# Editing a minibinder against an ABM domain-containing protein

A phenylalanine in a loop, flanked by proline and threonine, marks one end of this site; the rest is largely helical and rich in aromatic side chains. The target is an ABM domain-containing protein from Nitrososphaerota, and the binder has 69 residues. Every structure and binding outcome here is computed, not measured.

Target sequence: MSKPDKTVKKFFVMLFSGKISEAEKILERLKKSLSDEKEKGYYDALYGIYYAYVNDDYESFVYKLWTNQDFRKQRKKLAEEFRKMAESPFTINPSFYRAWSDFLNMLPELPQPHKLSQKESS

Starting binder: MDEAERFARGVALFFRYFPVSKEMKELAEELAEIFEETDDEEVKAEVIEELQELEEDLGEDFRKPREKR

Predicted starting complex, target first:
């Protein structure tokens, strides 16, 4: 999914910057471009990250990536493992794992989540 | 490591770290353990099918309200 990665990156930048309405507009656009049965899993992963973030799911992996040093240290390893899962002959949802691999690879280029900036300053 | 074993371990790894219910995390870990411990190929095939069902439920779980977790 190399071409959509700029749009996907923009989605994450808007989401974690707290520009929720803009992130939602991008996500709706991605829903249409990822509507194929084989790409639906990619969209589902993006929606899941969006949902966890806007609903303050602090136990989600999304929050743990910034709040738990051990999870952050494993980022590259996890991204590679999920890339391999996307290539598995047994998975029924390869694009789902590809989306998570893409997300983990983008992390260093994304802003610190706005909600975590409030927590860190407290 | 063969591809089925890699898949089973990968599903358990994903469920360990991602926002799914405690029951799904425990089930995925248990299934991966059964896969590694059994010599019965029919059991291995059944475990793979169950892990694939967990993958299918995964997108649904992300979209559900958090009260279940």
């Amino acid at each position: 999914m190399s071409k959509p990665d700029k749009t996907v990156k923009k989605f994450f930048v808007m989401l974690f910057s707290g520009k929720i309405s803009e992130a939602e507009k991008i996500l709706e656009r991605l829903k249409k471009s990822l509507s194929d049965e084989k790409e639906k899993g990619y969209y589902d992963a993006l929606y899941g990250i969006y949902y966890a973030y806007v609903n303050d799911d602090y136990e989600s992996f999304v929050y743990k990536l910034w709040t738990n040093q051990d999870f952050r240290k494993q980022r590259k390893k996890l991204a590679e493992e999920f890339r391999k899962m996307a290539e598995s002959p047994f998975t029924i949802n390869p694009s789902f794992y590809r989306a998570w691999s893409d997300f983990l690879n983008m992390l260093p280029e994304l802003p610190q989540p706005h909600k975590l900036s409030q927590k860190e300053s407290s | 490591m063969d591809e089925a074993e890699r898949f089973a371990r990968g599903v358990a790894l994903f469920f360990r770290y991602f926002p799914v219910s405690k029951e799904m995390k425990e089930l995925a870990e248990e299934l991966a353990e059964i896969f590694e411990e059994t010599d019965d190929e029919e059991v291995k095939a059944e475990v793979i099918e169950e892990l694939q069902e967990l993958e299918e439920d995964l997108g649904e779980d992300f979209r559900k309200p958090r009260e279940k977790r």

Binder helices 1 and 3 and the loops after them face the target. Each trial edits the parent sequence, the best binder so far.

## Trial 1: F7Y+G59I+R63I

Q: In binder helix 1, F7 rests on target M85, F90 and T91. In helix 3, G59 grazes target D44, while R63 forms a salt bridge with D44, touches Y47 and sits near the like-charged K40. Could F7Y+G59I+R63I give a tighter hold?

A: Yes, a tighter hold is predicted, and this becomes the parent sequence. Y7 keeps the same partners, I63 touches target D44, and I59 reaches target N93, F96 and Y97. Filling the space beside those rings plausibly helps, though no edit is tested alone.

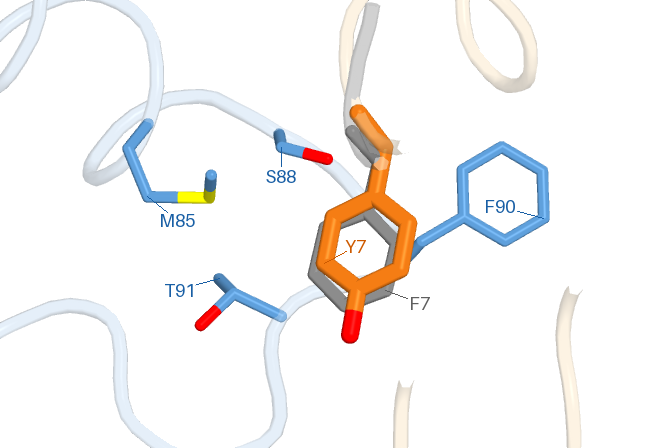
F7Y beside target M85, S88, F90 and T91, with the old side chain gray, the new one orange and target residues blue. Here and below, any dashes link polar atoms that lie close in one sampled model; the text counts only contacts that most of the models share.

## Trial 2: R16S+Y17K+K68N

Q: Binder Y17, in helix 1, lies against target F61, F71 and L78; neighbouring R16 and loop residue K68 have no lasting partners. How would you characterise the effect of R16S+Y17K+K68N?

A: Neutral: predicted binding is about the same, and the parent sequence stays. K17 loses target F71 but keeps F61 and L78, while S16 and N68 remain unengaged. Lysine's hydrocarbon stem may partly replace the ring.

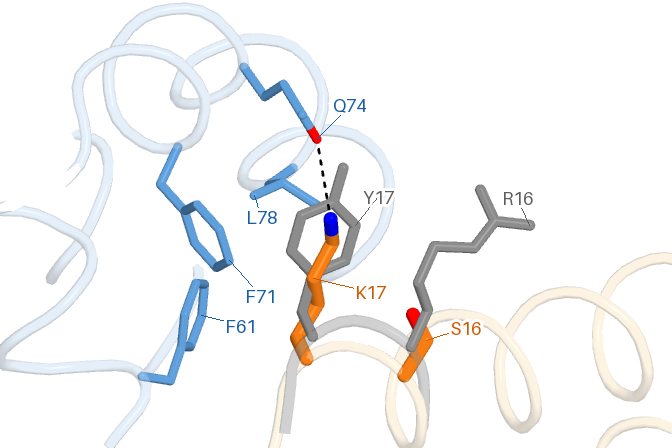
Y17K and R16S with target F61, F71, Q74 and L78.

## Trial 3: F18L+V47I+K64F

Q: Binder loop residue F18 meets target F61, F82 and W100, whereas V47 in helix 3 and K64 in the final loop make no regular contact. Does F18L+V47I+K64F favour binding or disfavour it?

A: The prediction favours it, and all three edits carry forward. L18 keeps only target F61; I47 and F64 find no steady partner. Elsewhere, binder I59 gains target I92, I63 gains F96, and F62 trades A45 and G48 for F61. Perhaps the smaller leucine lets helix 3 settle differently.

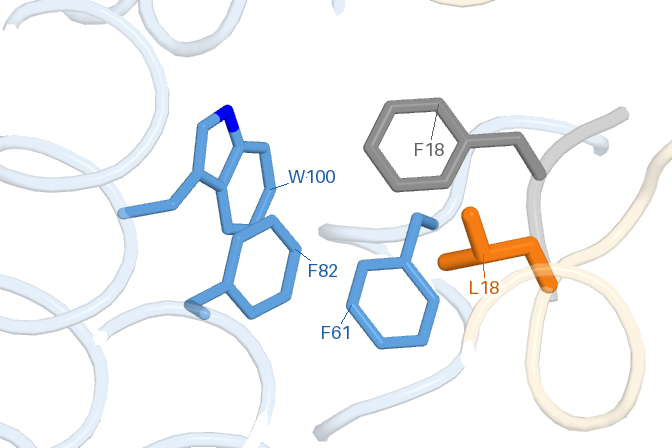
F18L with target F61, F82 and W100.

## Trial 4: V11I+Q52F+E55W

Q: Binder V11, in helix 1, touches target M85. In helix 3, Q52 hydrogen-bonds to the backbone of target F90, and E55 to T91, Y97 and the backbone of I92. What would you predict for engagement after V11I+Q52F+E55W?

A: Probably much weaker engagement, so the edits are dropped. No reliable bound arrangement emerges. The bulky rings cannot reproduce those hydrogen bonds and may crowd the target loop.

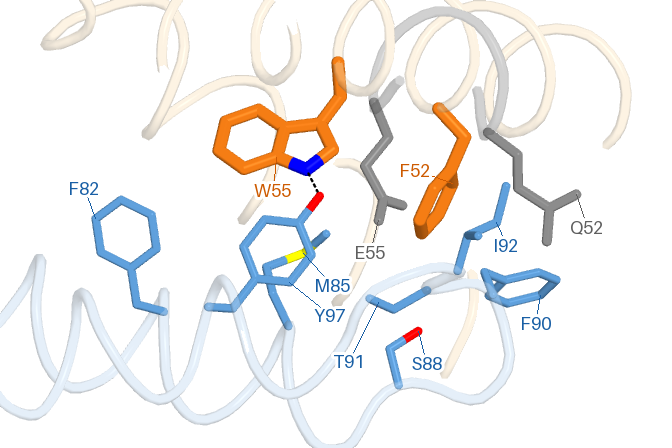
E55W and Q52F with target F82, M85, S88, F90, T91, I92 and Y97.

## Trial 5: E3Q+L58Q

Q: Binder E3, early in helix 1, leans on target P89 and F90; L58, in helix 3, only brushes target Y97. Where does E3Q+L58Q land relative to the parent sequence?

A: Below it in predicted binding, and it is set aside. Q3 keeps only target P89, Q58 has no partner, and binder I59 loses target I92 and Y97. Leucine may support the neighbouring interface better than polar glutamine does.

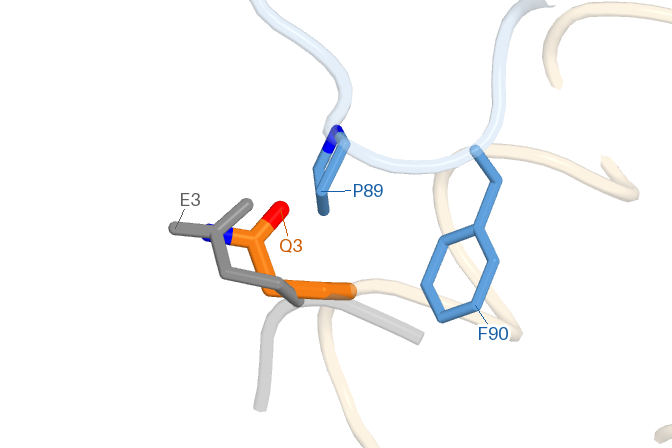
E3Q with target P89 and F90.

## Trial 6: Y7Q+I59L+I63D

Q: Binder Y7 covers target F90 and T91, I59 sits among target I92, N93, F96 and Y97, and I63 touches target D44 and F96. Is binding impaired by Y7Q+I59L+I63D?

A: Yes, severely in the prediction; the parent sequence stands. The model cannot place the binder with confidence. Aspartate could repel target D44, glutamine removes a ring, and leucine branches differently, so the blame cannot be assigned.

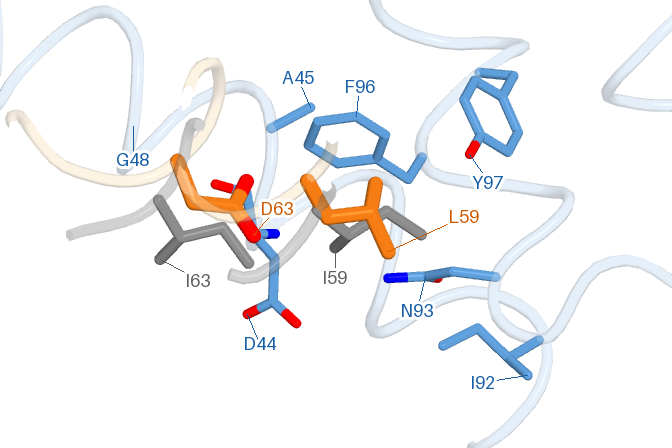
I59L and I63D with target D44, A45, G48, I92, N93, F96 and Y97.

## Trial 7: P19Y+I59Q

Q: Binder P19, in the loop after helix 1, touches target F61 and K64, while I59 contacts target I92, N93, F96 and Y97. Could P19Y+I59Q tighten the hold?

A: No, a far looser hold is predicted, and neither edit stays. Y19 touches target E59 instead. Binder Q59 hydrogen-bonds to target N93 and keeps F96, but loses I92 and Y97. The new bond may not repay the lost nonpolar contact, and removing proline may loosen the loop.

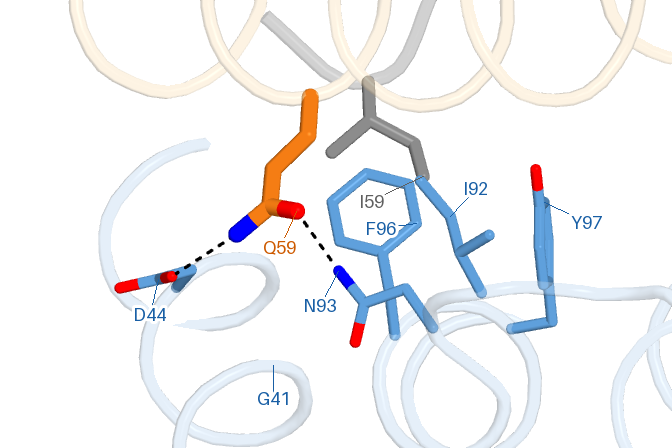
I59Q with target G41, D44, I92, N93, F96 and Y97.

## Trial 8: Q52M+L58R

Q: Binder Q52 bonds to the backbone of target F90 and touches I92; L58 skims target Y97. How would you describe the effect of Q52M+L58R?

A: Very unfavourable: computed binding suffers greatly, and the variant is discarded. M52 touches target F90 without the hydrogen bond, R58 finds no partner, and binder E55 loses hold of target I92. Methionine lacks glutamine's amide, which may help secure helix 3 to this loop, though arginine could also contribute to the loss.

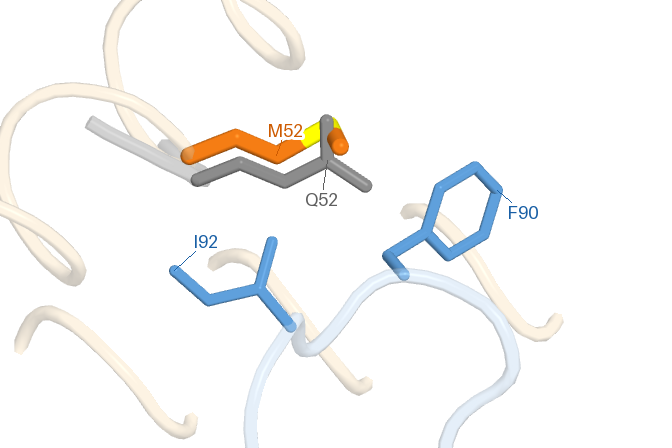
Q52M with target F90 and I92.

## Trial 9: L13F+P19A+E55T

Q: Binder L13, in helix 1, touches target E81, P19 meets target F61 and K64, and E55 bonds to target T91, I92 and Y97. Does L13F+P19A+E55T favour or disfavour binding?

A: It strongly disfavours predicted binding and is not kept. The binder shifts: F13 adds target L78, but A19 loses its partners and T55 merely grazes target Y97. Threonine is probably too short to make glutamate's hydrogen bonds.

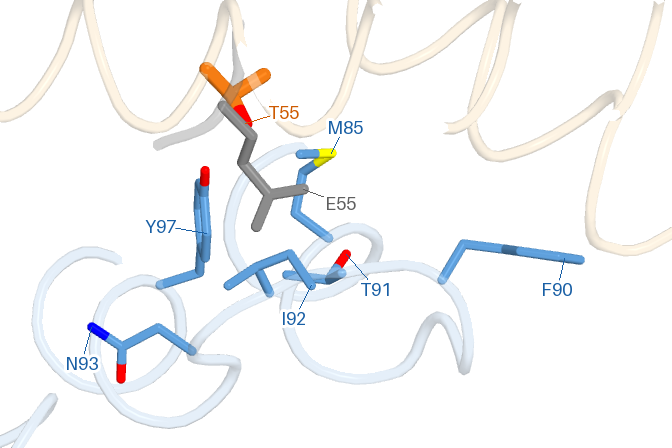
E55T with target M85, F90, T91, I92, N93 and Y97.

## Trial 10: F14L+Y17K

Q: In binder helix 1, F14 contacts target E81, F82, M85 and Y97, and Y17 now lies along target Q74, K77 and L78. What follows for engagement from F14L+Y17K?

A: Probably stronger engagement, making this the parent sequence. L14 keeps target F82 and Y97, and K17 keeps L78. The shrinking contacts do not explain the gain. Y17K appeared in a neutral trial, which hints that leucine fits better at 14, but that trial had a different parent and companion edits.

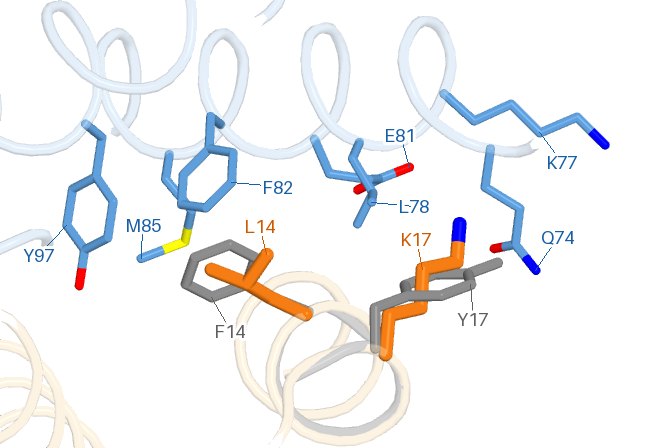
Y17K and F14L with target Q74, K77, L78, E81, F82, M85 and Y97.

## Trial 11: L13F+I63F+P65K

Q: Binder L13 now scarcely reaches target E81, I63 touches target D44, Y47 and F96, and loop residue P65 rests on target Y51 and D57. Where does L13F+I63F+P65K land against the parent sequence?

A: Below it, by prediction, so the parent sequence remains. F13 meets target K77 and E81, F63 moves to target F82, F96 and W100, and K65 is unengaged. Binder L18 loses target F82 and F62 loses F96, suggesting that the new ring at 63 displaces its neighbours.

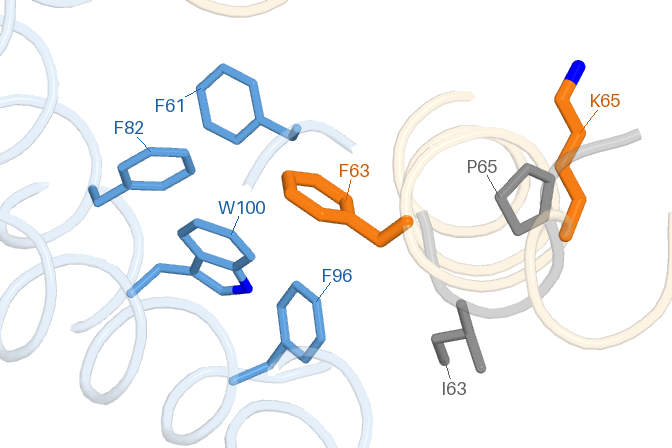
I63F and P65K, with the old binder laid onto the new pose, and target F61, F82, F96 and W100.

## Trial 12: E3R+I59V

Q: Binder E3 touches target P89 and F90, and I59 spans target I92, N93, F96 and Y97. Does E3R+I59V impair binding?

A: Yes, predicted binding is impaired, and the edits are dropped. R3 retains only target P89, and V59 only F96. Valine, a carbon smaller, probably underfills the space, although the charge reversal at 3 may matter too.

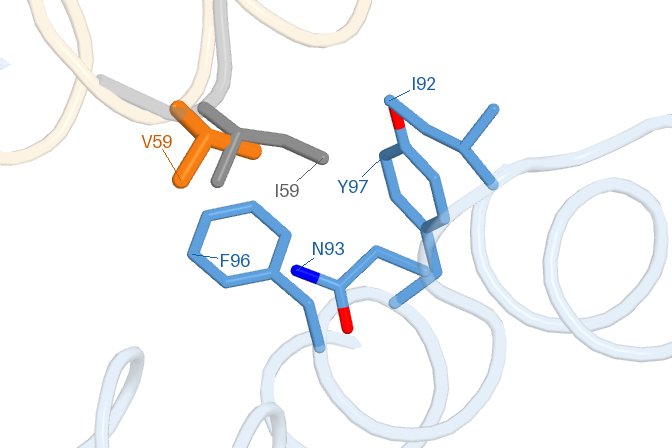
I59V with target I92, N93, F96 and Y97.

## Trial 13: E3A+Y7A+F62Y

Q: Binder E3 and Y7 both lean on target F90, with E3 also on P89 and Y7 on M85 and T91. In helix 3, F62 sits among target F61, F96 and W100. Could E3A+Y7A+F62Y tighten the hold?

A: No, the modelled hold is much looser; nothing carries forward. A3 hardly reaches its partners and A7 keeps only target F90, while Y62 retains the same neighbours. Alanines probably cover the loop poorly, and the added hydroxyl may be unwelcome among the rings.

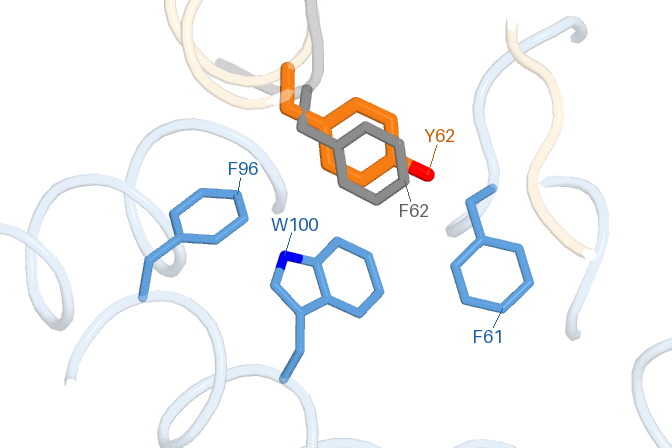
F62Y with target F61, F96 and W100.

## Trial 14: L18Y+E55D+E56K

Q: Binder L18 touches target F61 and F82. E55 bonds to target T91, Y97 and the backbone of I92 and N93, and its neighbour E56 touches I92. How would you characterise L18Y+E55D+E56K?

A: Very unfavourable for predicted binding, so it is rejected. Y18 loses target F82 and K56 loses I92. D55 still bonds to target I92 and Y97, but not T91 or N93. Aspartate keeps the charge yet seems to lack the reach.

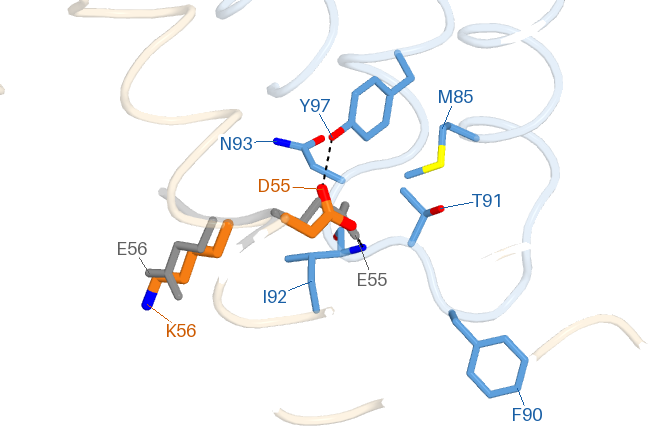
E55D and E56K with target M85, F90, T91, I92, N93 and Y97.

## Trial 15: K17F+E55D+F62L

Q: Binder K17 touches target L78, E55 bonds to the T91–N93 loop and Y97, and F62 meets target F61, F96 and W100. Does K17F+E55D+F62L favour or disfavour binding?

A: The prediction strongly disfavours it, leaving the parent sequence unchanged. F17 adds target Q74 and K77, and L62 keeps the same partners. D55 again misses target T91 and N93. The same loss with different companions strengthens the case for glutamate's length.

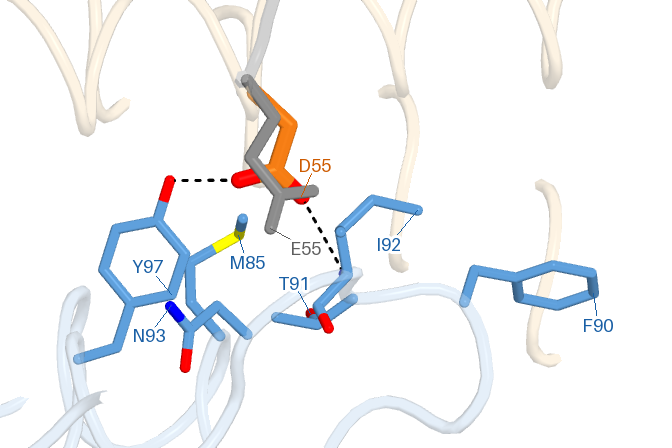
E55D with target M85, F90, T91, I92, N93 and Y97.

## Trial 16: V11F+E55Y+I63V

Q: Binder V11 and E55 both touch target M85, with E55 also bonding to the loop and Y97; I63 contacts target D44, Y47 and F96. What do you expect for engagement after V11F+E55Y+I63V?

A: Probably far weaker engagement, and the edits are dropped. The prediction settles on no trustworthy complex. The added rings may crowd target M85, and tyrosine cannot reproduce the carboxylate's bonding.

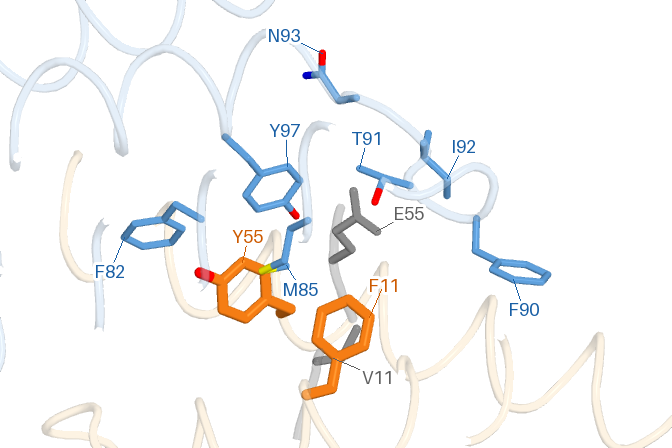
E55Y and V11F with target F82, M85, F90, T91, I92, N93 and Y97.

## What this target wants

The best design, from trial 10, carries F7Y+F14L+Y17K+F18L+V47I+G59I+R63I+K64F. It is predicted to bind far better than the start, with a confidently modelled interface.

Final binder: MDEAERYARGVALLFRKLPVSKEMKELAEELAEIFEETDDEEVKAEIIEELQELEEDLIEDFIFPREKR

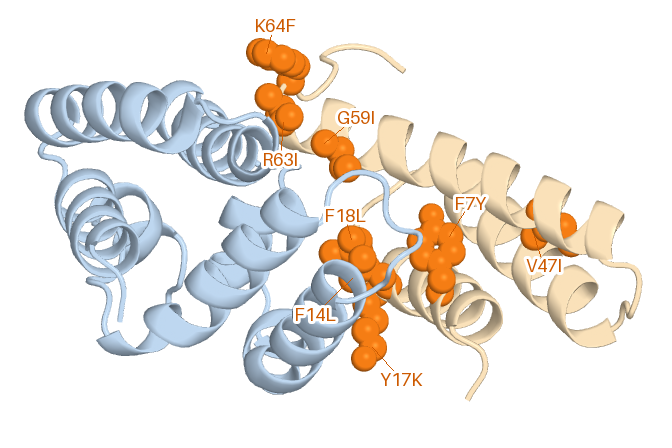
The final complex, with the target pale blue, the binder pale orange and side chains that differ from the start as orange spheres.

Since edits come in groups, each preference is an inference. The predictions favour precise polar contacts at the target's F90–N93 loop: binder Q52 for the F90 backbone, and E55 for T91, I92, N93 and Y97. Every variant replacing either fares far worse.

Around these, they favour nonpolar surfaces of the right size. Binder E3 and an aromatic ring at 7 cover target F90, V11 meets M85, and leucines at 14 and 18 flank F82. Isoleucine at 59 fills the space by target I92, F96 and Y97, with F62 and I63 continuing along F96. Prolines at 19 and 65 rest on target F61 and Y51, respectively.

The predictions argue against shortening or enlarging binder E55, making 58, 59 or 63 polar, stripping the ring from 7, and adding aromatic bulk merely because the target is rich in rings.